The target is a zinc finger DksA/TraR C4-type domain-containing protein from Actinomycetes.

Target sequence: MNNQVIGADNAGLRPEDLAGLRENLHEQRLFRKDQLQQIAAPSQTRAQRMRGRQAASQMEVHVKLAASARMVLSDVEAALQRMDQGRYGRCHLCAQPIALARLKIVPQARYCGRCHHVREAGR

Starting nanobody sequence: QLQLVESGGGLVQAGGSLRLSCTASGSIFNAGWFRQGPGKEREFVAYISWFSTITYYADSVKGRFTISRDNAKNTLYLQMNSLKSEDTAVYYCAAVPLYSSDSMVWGKGTRVTVSS

Co-folded model of the target and the binder:
Amino acid sequence: MNNQVIGADNAGLRPEDLAGLRENLHEQRLFRKDQLQQIAAPSQTRAQRMRGRQAASQMEVHVKLAASARMVLSDVEAALQRMDQGRYGRCHLCAQPIALARLKIVPQARYCGRCHHVREAGR
Amino acid sequence: QLQLVESGGGLVQAGGSLRLSCTASGSIFNAGWFRQGPGKEREFVAYISWFSTITYYADSVKGRFTISRDNAKNTLYLQMNSLKSEDTAVYYCAAVPLYSSDSMVWGKGTRVTVSS
Repeated sequence: MNNQVIGADNAGLRPEDLAGLRENLHEQRLFRKDQLQQIAAPSQTRAQRMRGRQAASQMEVHVKLAASARMVLSDVEAALQRMDQGRYGRCHLCAQPIALARLKIVPQARYCGRCHHVREAGR
Repeated sequence: QLQLVESGGGLVQAGGSLRLSCTASGSIFNAGWFRQGPGKEREFVAYISWFSTITYYADSVKGRFTISRDNAKNTLYLQMNSLKSEDTAVYYCAAVPLYSSDSMVWGKGTRVTVSS
């Protein structure tokens, strides 16, 4: 019984703050979907008209950009789900509330600033 | 690696204005301004989304400060009007790189001193 409604209040965030954060997540989702479409679509860009060696180098950059955009998109969609379920705003490692200031910049964050730095150091 | 460089800080009299700039070495997505006053923890000042359609301000600066951005120049701005002595702080920009999942990057800061 200890998992019912605990954390179902989105870490006690006020409705006004949640609304803004949700809108930011939606904006980012739209941007990342468009970003991925542009990377995959045929284009008249100068990079696509370049010679073979430069085209191969540009392809490697596009692969890395697409992978990063998919990763961010996945995190954004997962954050929207957490918000719908009332589980948004707590660190997945230490369970403490993530600072609102951090959420305003990185609304998809799963970890507080401290735990995020620990995970980056381990990579 | 993304770098953020703030500029535009300085000494200004109360009631005056300053405009801060933050220039990024690459494309940034969500971005905002923070500040740290003497003996205080760093606090949120303002935030702006990529399309500039979503902005937030700390209550202490609302109506006096305006955040904006120029994505073509990778630059974030903070227009500070009606400055008060309590606005004295080191101002930092923070941003998420356009293609990073959740890495928040900080600038070095620019000092603003508001004299009475």

Every structure and binding outcome here is predicted by computation, and none has been measured.

What happens when the nanobody takes Phe29→Leu and Pro97→Val together? The mutant is predicted to bind worse, so the starting design remains the parent sequence. Phe29 originally rests against the target's Gln28 and Phe31, while Pro97 grazes its Arg32. The mutant cannot be placed reliably on the target, leaving the cause unclear.

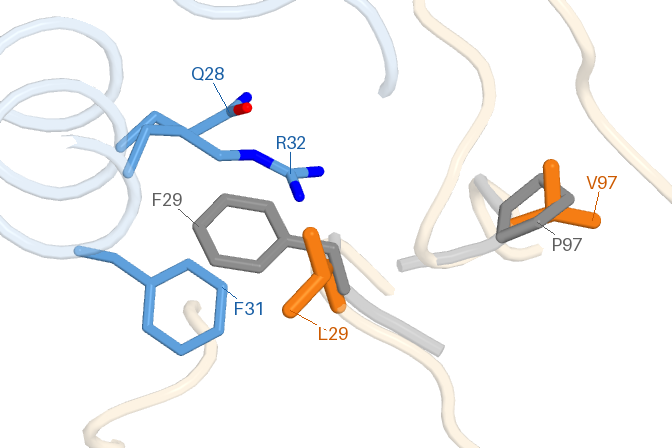
Phe29→Leu and Pro97→Val, with old side chains in gray, new ones in orange, and target Gln28, Phe31 and Arg32 in blue. Dashes in these pictures mark polar contacts in a single prediction; the text goes by what most predictions agree on, which may be fewer bonds.

How about Phe29→Thr with Met104→Phe? This pair is predicted to be neutral and is not kept. Threonine gives up the packing against target Gln28 and Phe31, while Phe104 covers target Ile105 and Val106 as methionine did. The binder's Trp50 picks up contacts with target Glu27 and Arg32, which may offset the losses.

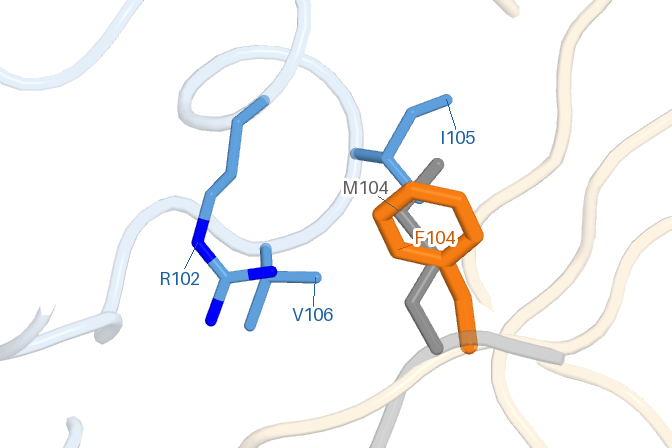
Met104→Phe beside target Arg102, Ile105 and Val106.

Does Ser52→Gly matter? Predicted affinity hardly moves, and serine stays. Neither residue has a lasting contact with the target, and the loss of some contacts elsewhere appears to be tolerated.

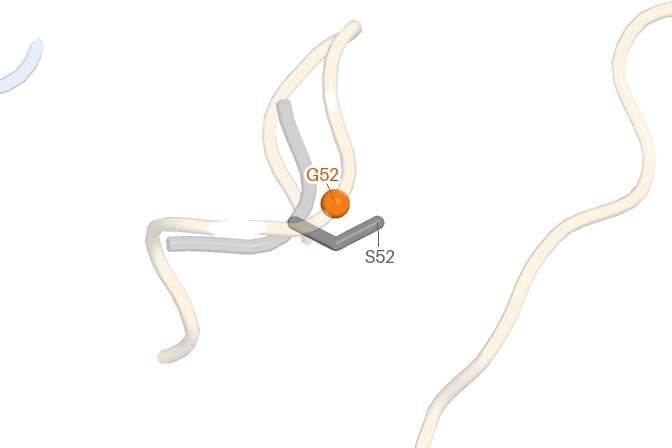
Ser52→Gly, with no target residue close enough to draw.

What do Phe29→Tyr and Phe51→Ser do? They are predicted to stabilize the complex, and both enter the parent sequence. Tyr29 keeps a ring against target Gln28 and Phe31 and adds a hydrogen bond to the Gln28 backbone. Ser51 trades packing on target Glu27 and Phe31 for a hydrogen bond to Glu27. Either new hydroxyl could account for the gain.

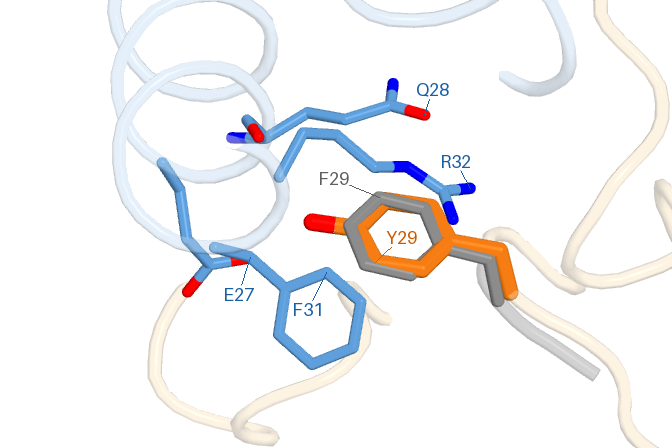
Phe29→Tyr near target Glu27, Gln28, Phe31 and Arg32.

How does Trp50→Phe fare alongside Asp102→Glu? Predicted affinity increases, and both substitutions are carried forward. Either ring at position 50 lies against target Phe31. Asp102 contacts target Arg102 and His116, whereas Glu102, one carbon longer, forms salt bridges with target Arg102 and Arg110, hydrogen-bonds to the Arg110 backbone and nestles against Ala109 and Tyr111. That extra reach is a plausible cause, though this mutant does not isolate it.

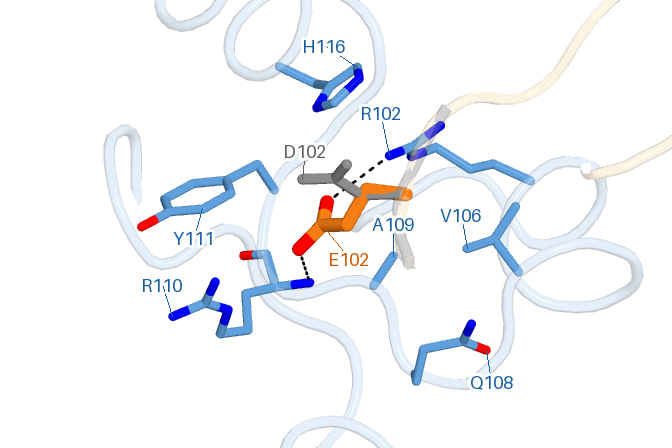
Asp102→Glu among target residues including Arg102, Arg110, Tyr111 and His116.

What is the effect of Val96→Lys? The mutant is a better predicted binder and becomes the parent sequence. Valine only brushes target Ile105 and Val106, while lysine extends along Val106 and Gln108. The added contact seems to outweigh placing a positive charge near target Arg32.

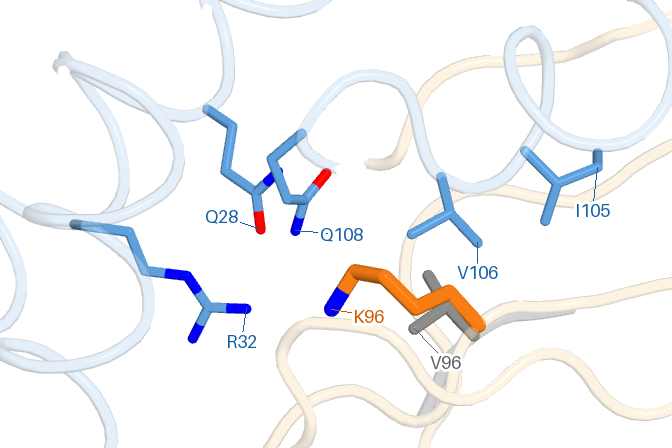
Val96→Lys near target Arg32, Ile105, Val106 and Gln108.

What comes of Phe50→Arg with Met104→Glu? Predicted binding is about the same, so neither is adopted. Arg50 still leans on target Phe31. Glu104 gains a salt bridge to target Arg102 but abandons methionine's hydrophobic contacts with Ile105 and Val106, perhaps an even trade.

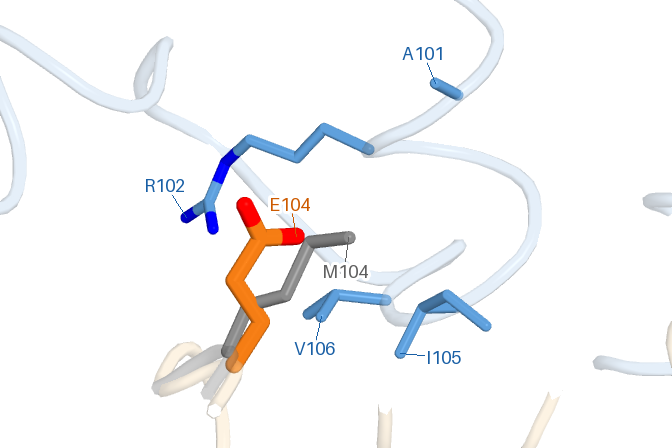
Met104→Glu beside target Ala101, Arg102, Ile105 and Val106.

And Tyr99→Phe with Ser101→Arg? The combination is predicted to be neutral and is set aside. Phe99 preserves tyrosine's contacts with target Leu65 and Ser68. Arg101 replaces serine's hydrogen bond to target Asp75 with a salt bridge, but also approaches target Arg110, where repulsion may cancel the benefit.

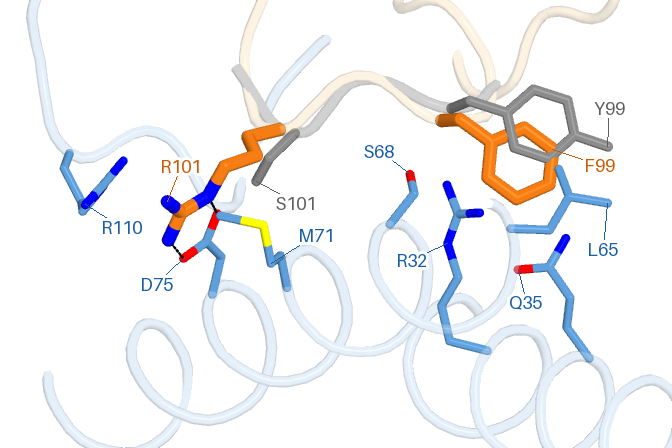
Tyr99→Phe and Ser101→Arg near target Leu65, Ser68, Met71, Asp75 and Arg110.

Where do Tyr29→Lys and Ile54→Val lead? Predicted affinity decreases sharply, and the pair is dropped. In the parent sequence, Tyr29 lies against target Gln28 and Phe31, and Ile54 against Glu23 and Glu27. Both substitutions could erode packing along this helix, but the mutant's modelled position is too uncertain to tell.

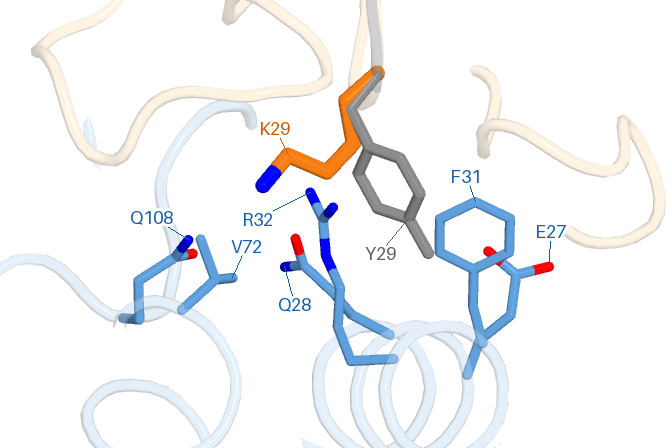
Tyr29→Lys, overlaid on the parent's pose, near target Glu27, Gln28, Phe31 and Arg32.

What if Lys96→Val and Glu102→Asp restore the starting residues? This mutant is a poorer predicted binder, so lysine and glutamate stay. Val96 touches target Ile105 and Val106 but misses Gln108. Asp102 loses the salt bridges to target Arg102 and Arg110 and sits near the like-charged Glu120. Both reversions may contribute.

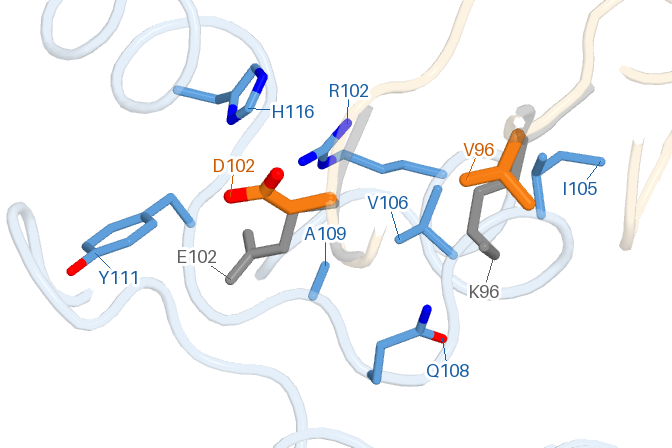
Lys96→Val and Glu102→Asp near target Arg102, Val106, Gln108 and His116.

How does Glu102→Tyr do alone? It is predicted to be deleterious and is rejected. Tyrosine hydrogen-bonds to target Asp75 and rests on His116, but cannot form glutamate's salt bridges. This single substitution supports the idea that the site favors a negative charge within reach of the target's arginines.

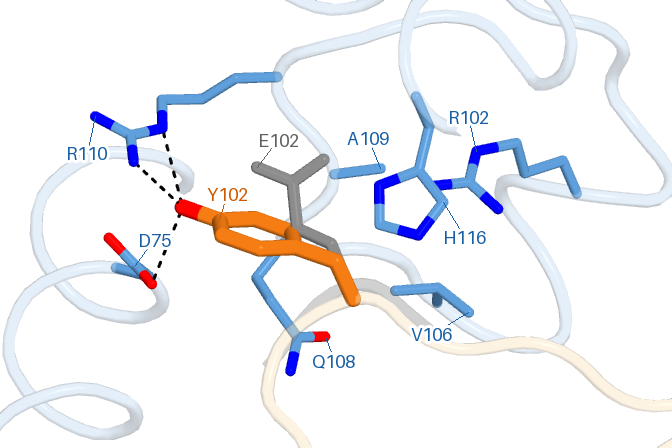
Glu102→Tyr near target Asp75, Arg102, Arg110 and His116.

Does Ser51→Arg make a difference? Predicted affinity is essentially unchanged, and serine remains. Its hydrogen bond to target Glu27 gives way to packing against the same residue. Despite the opposite charges, no salt bridge appears.

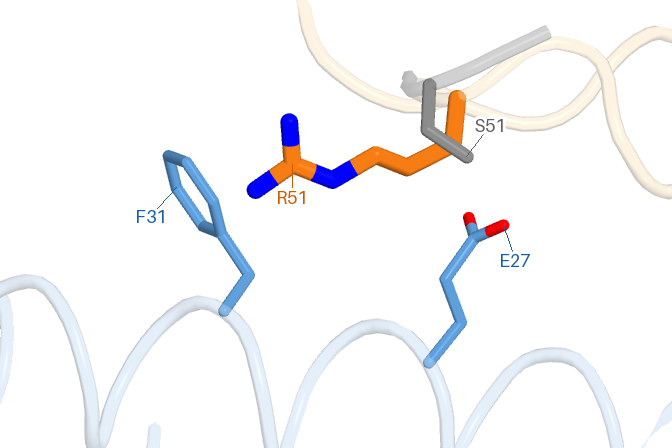
Ser51→Arg beside target Glu27 and Phe31.

What about Lys96→Asn? It is predicted to be beneficial and joins the parent sequence. Where lysine simply lies against target Val106 and Gln108, asparagine hydrogen-bonds to Gln108 while touching Ile105 and Val106. Its neutral amide probably suits this spot by providing a polar partner without repelling target Arg32.

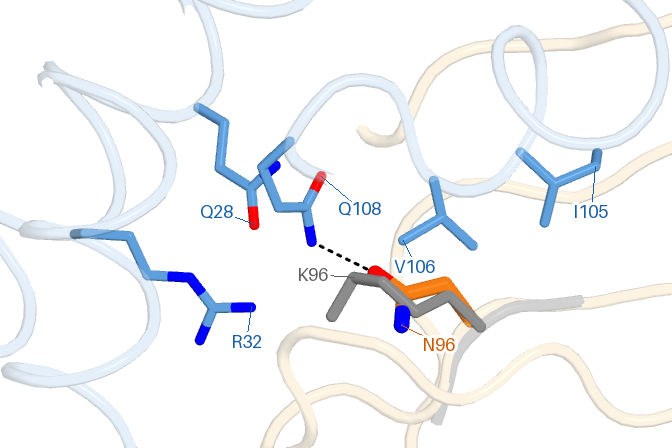
Lys96→Asn near target Arg32, Ile105, Val106 and Gln108.

How does the complex respond to Ser51→Asp and Tyr99→Asn? The mutant is predicted to bind about equally well and is not retained. Asp51 replaces a hydrogen bond to target Glu27 with a nearby like charge. Asn99 loses tyrosine's contacts with target Gln35 and Leu65 and only skims Ser68 and Met71. Both look costly, so the contacts do not explain this result.

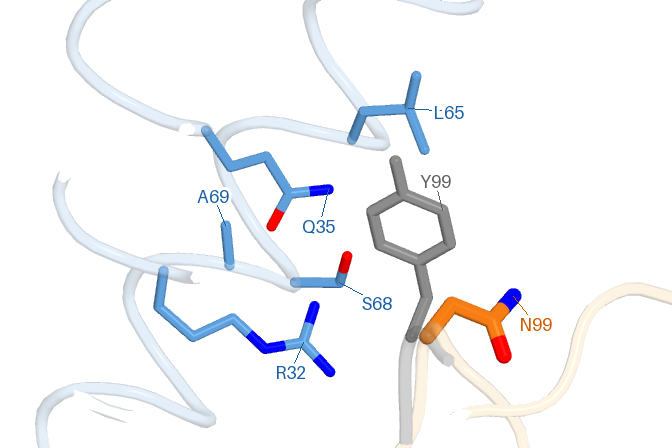
Tyr99→Asn near target Gln35, Leu65 and Ser68.

What does Thr53→Lys bring? It is predicted to be neutral, leaving the parent sequence as it is. Threonine's hydrogen bond to target Glu27 disappears, and lysine makes only glancing contact. The binder's Ser49 and Ser51 also bond to Glu27, which may make this link dispensable.

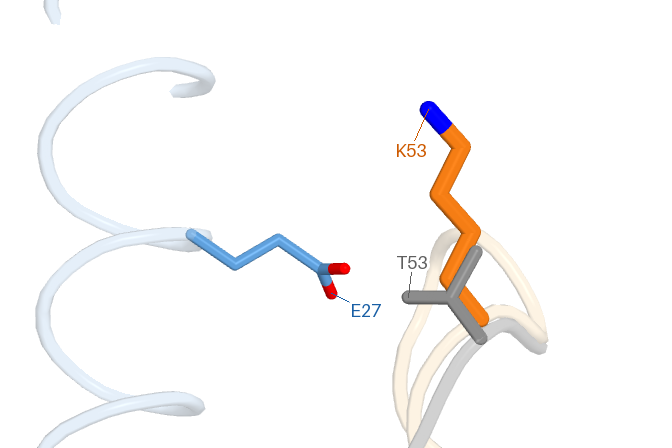
Thr53→Lys beside target Glu27.

What follows from Asn30→Asp with Gly32→Arg? They are predicted to destabilize the complex severely and are discarded. Asn30 hydrogen-bonds to target Asn24 and the Ile105 backbone, and the binder's Gly32 just reaches Ile105. No reliable binding arrangement emerges for the mutant. Aspartate lacks asparagine's side-chain hydrogen-bond donor and arginine needs far more room than glycine, so either could be responsible.

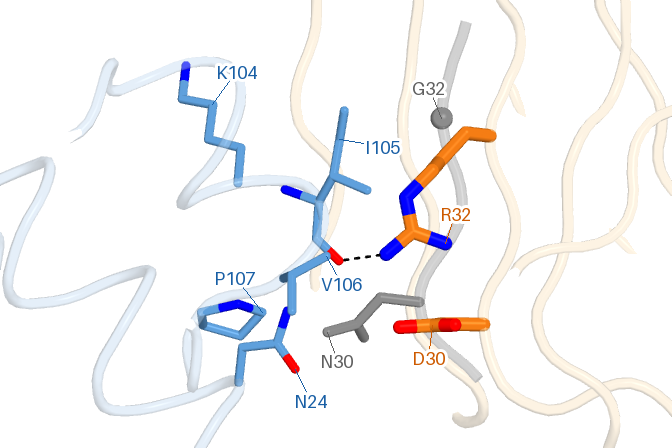
Asn30→Asp and Gly32→Arg near target Asn24, Lys104, Ile105, Val106 and Pro107.

How does Asn96→Ile compare? It is predicted to bind far worse, so asparagine stays. Isoleucine retains the packing against target Ile105 and Val106 but cannot hydrogen-bond to Gln108. Valine also misses Gln108, while lysine touches it and asparagine bonds to it, suggesting that this contact matters more than hydrophobic bulk.

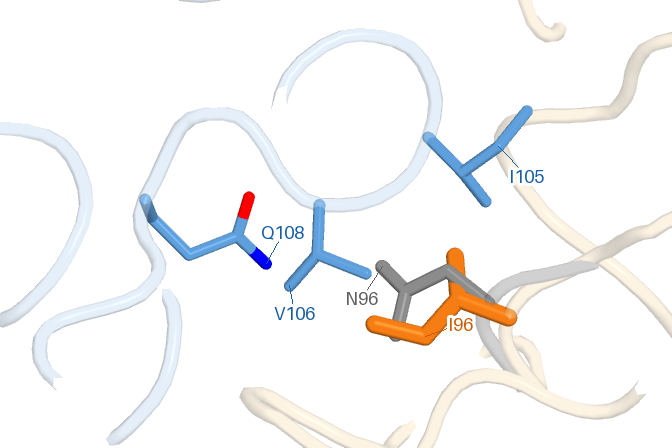
Asn96→Ile beside target Ile105, Val106 and Gln108.

What happens with Tyr29→Asn and Met104→Tyr? Predicted affinity decreases, and neither is kept. Asn29 hydrogen-bonds to target Gln28 but loses the ring's packing there and on Phe31. Tyr104 keeps methionine's partners, though the binder's Asn96 slips off target Ile105 and its Glu102 off target His116. The cost could come from either substitution.

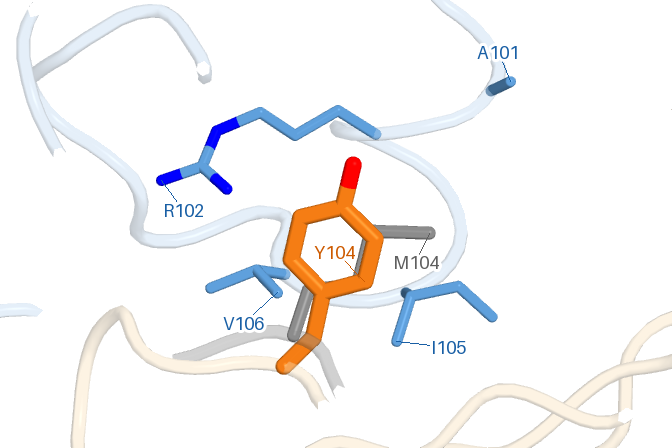
Met104→Tyr beside target Ala101, Arg102, Ile105 and Val106.

And Ser101→Pro? The mutant is a poorer predicted binder and is passed over. Proline keeps the contact with target Val72 and the backbone hydrogen bond to Gln108, and adds packing on Met71, but loses the bond to Asp75. Since serine and the tolerated arginine both engage Asp75, that loss is a likely cause.

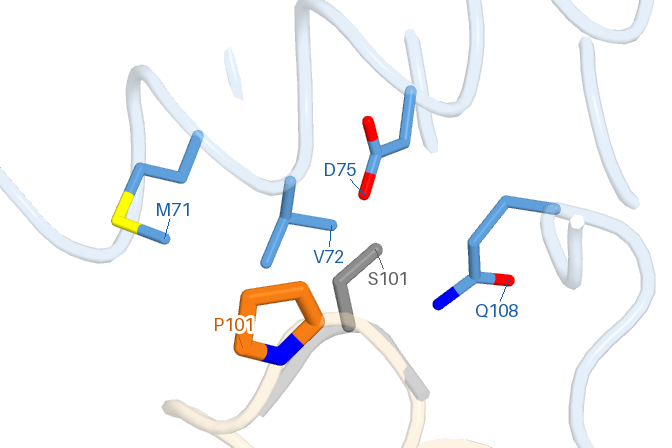
Ser101→Pro near target Met71, Val72, Asp75 and Gln108.

The best design overall carries Phe29→Tyr, Trp50→Phe, Phe51→Ser, Val96→Asn and Asp102→Glu. It is predicted to bind far better than the starting nanobody, with a confidently modelled interface.

Final sequence: QLQLVESGGGLVQAGGSLRLSCTASGSIYNAGWFRQGPGKEREFVAYISFSSTITYYADSVKGRFTISRDNAKNTLYLQMNSLKSEDTAVYYCAANPLYSSESMVWGKGTRVTVSS

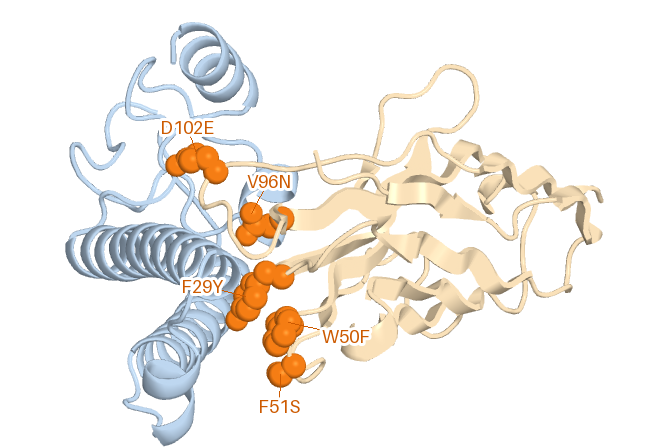
The final complex, with the target in pale blue, the binder in pale orange and side chains that differ from the start as orange spheres.

For this target, the predictions most clearly favor well-placed polar groups at binder positions 96, 101 and 102. Position 96 does best with a neutral amide that bonds to target Gln108, position 101 with a partner for target Asp75, and position 102 with a glutamate that reaches target Arg102 and Arg110.

Paired substitutions give more tentative support to a tyrosine at binder position 29, against target Gln28 and Phe31, although threonine is tolerated in one pairing. They also favor keeping the binder's Asn30 and Gly32 beside target Ile105, where its Met104 supplies hydrophobic packing. Binder positions 50 to 53 and 99 appear more forgiving.

The predictions argue against valine or isoleucine at binder position 96, proline at 101 and tyrosine at 102. They also give little reason to add a salt bridge that sacrifices packing or brings a like charge close.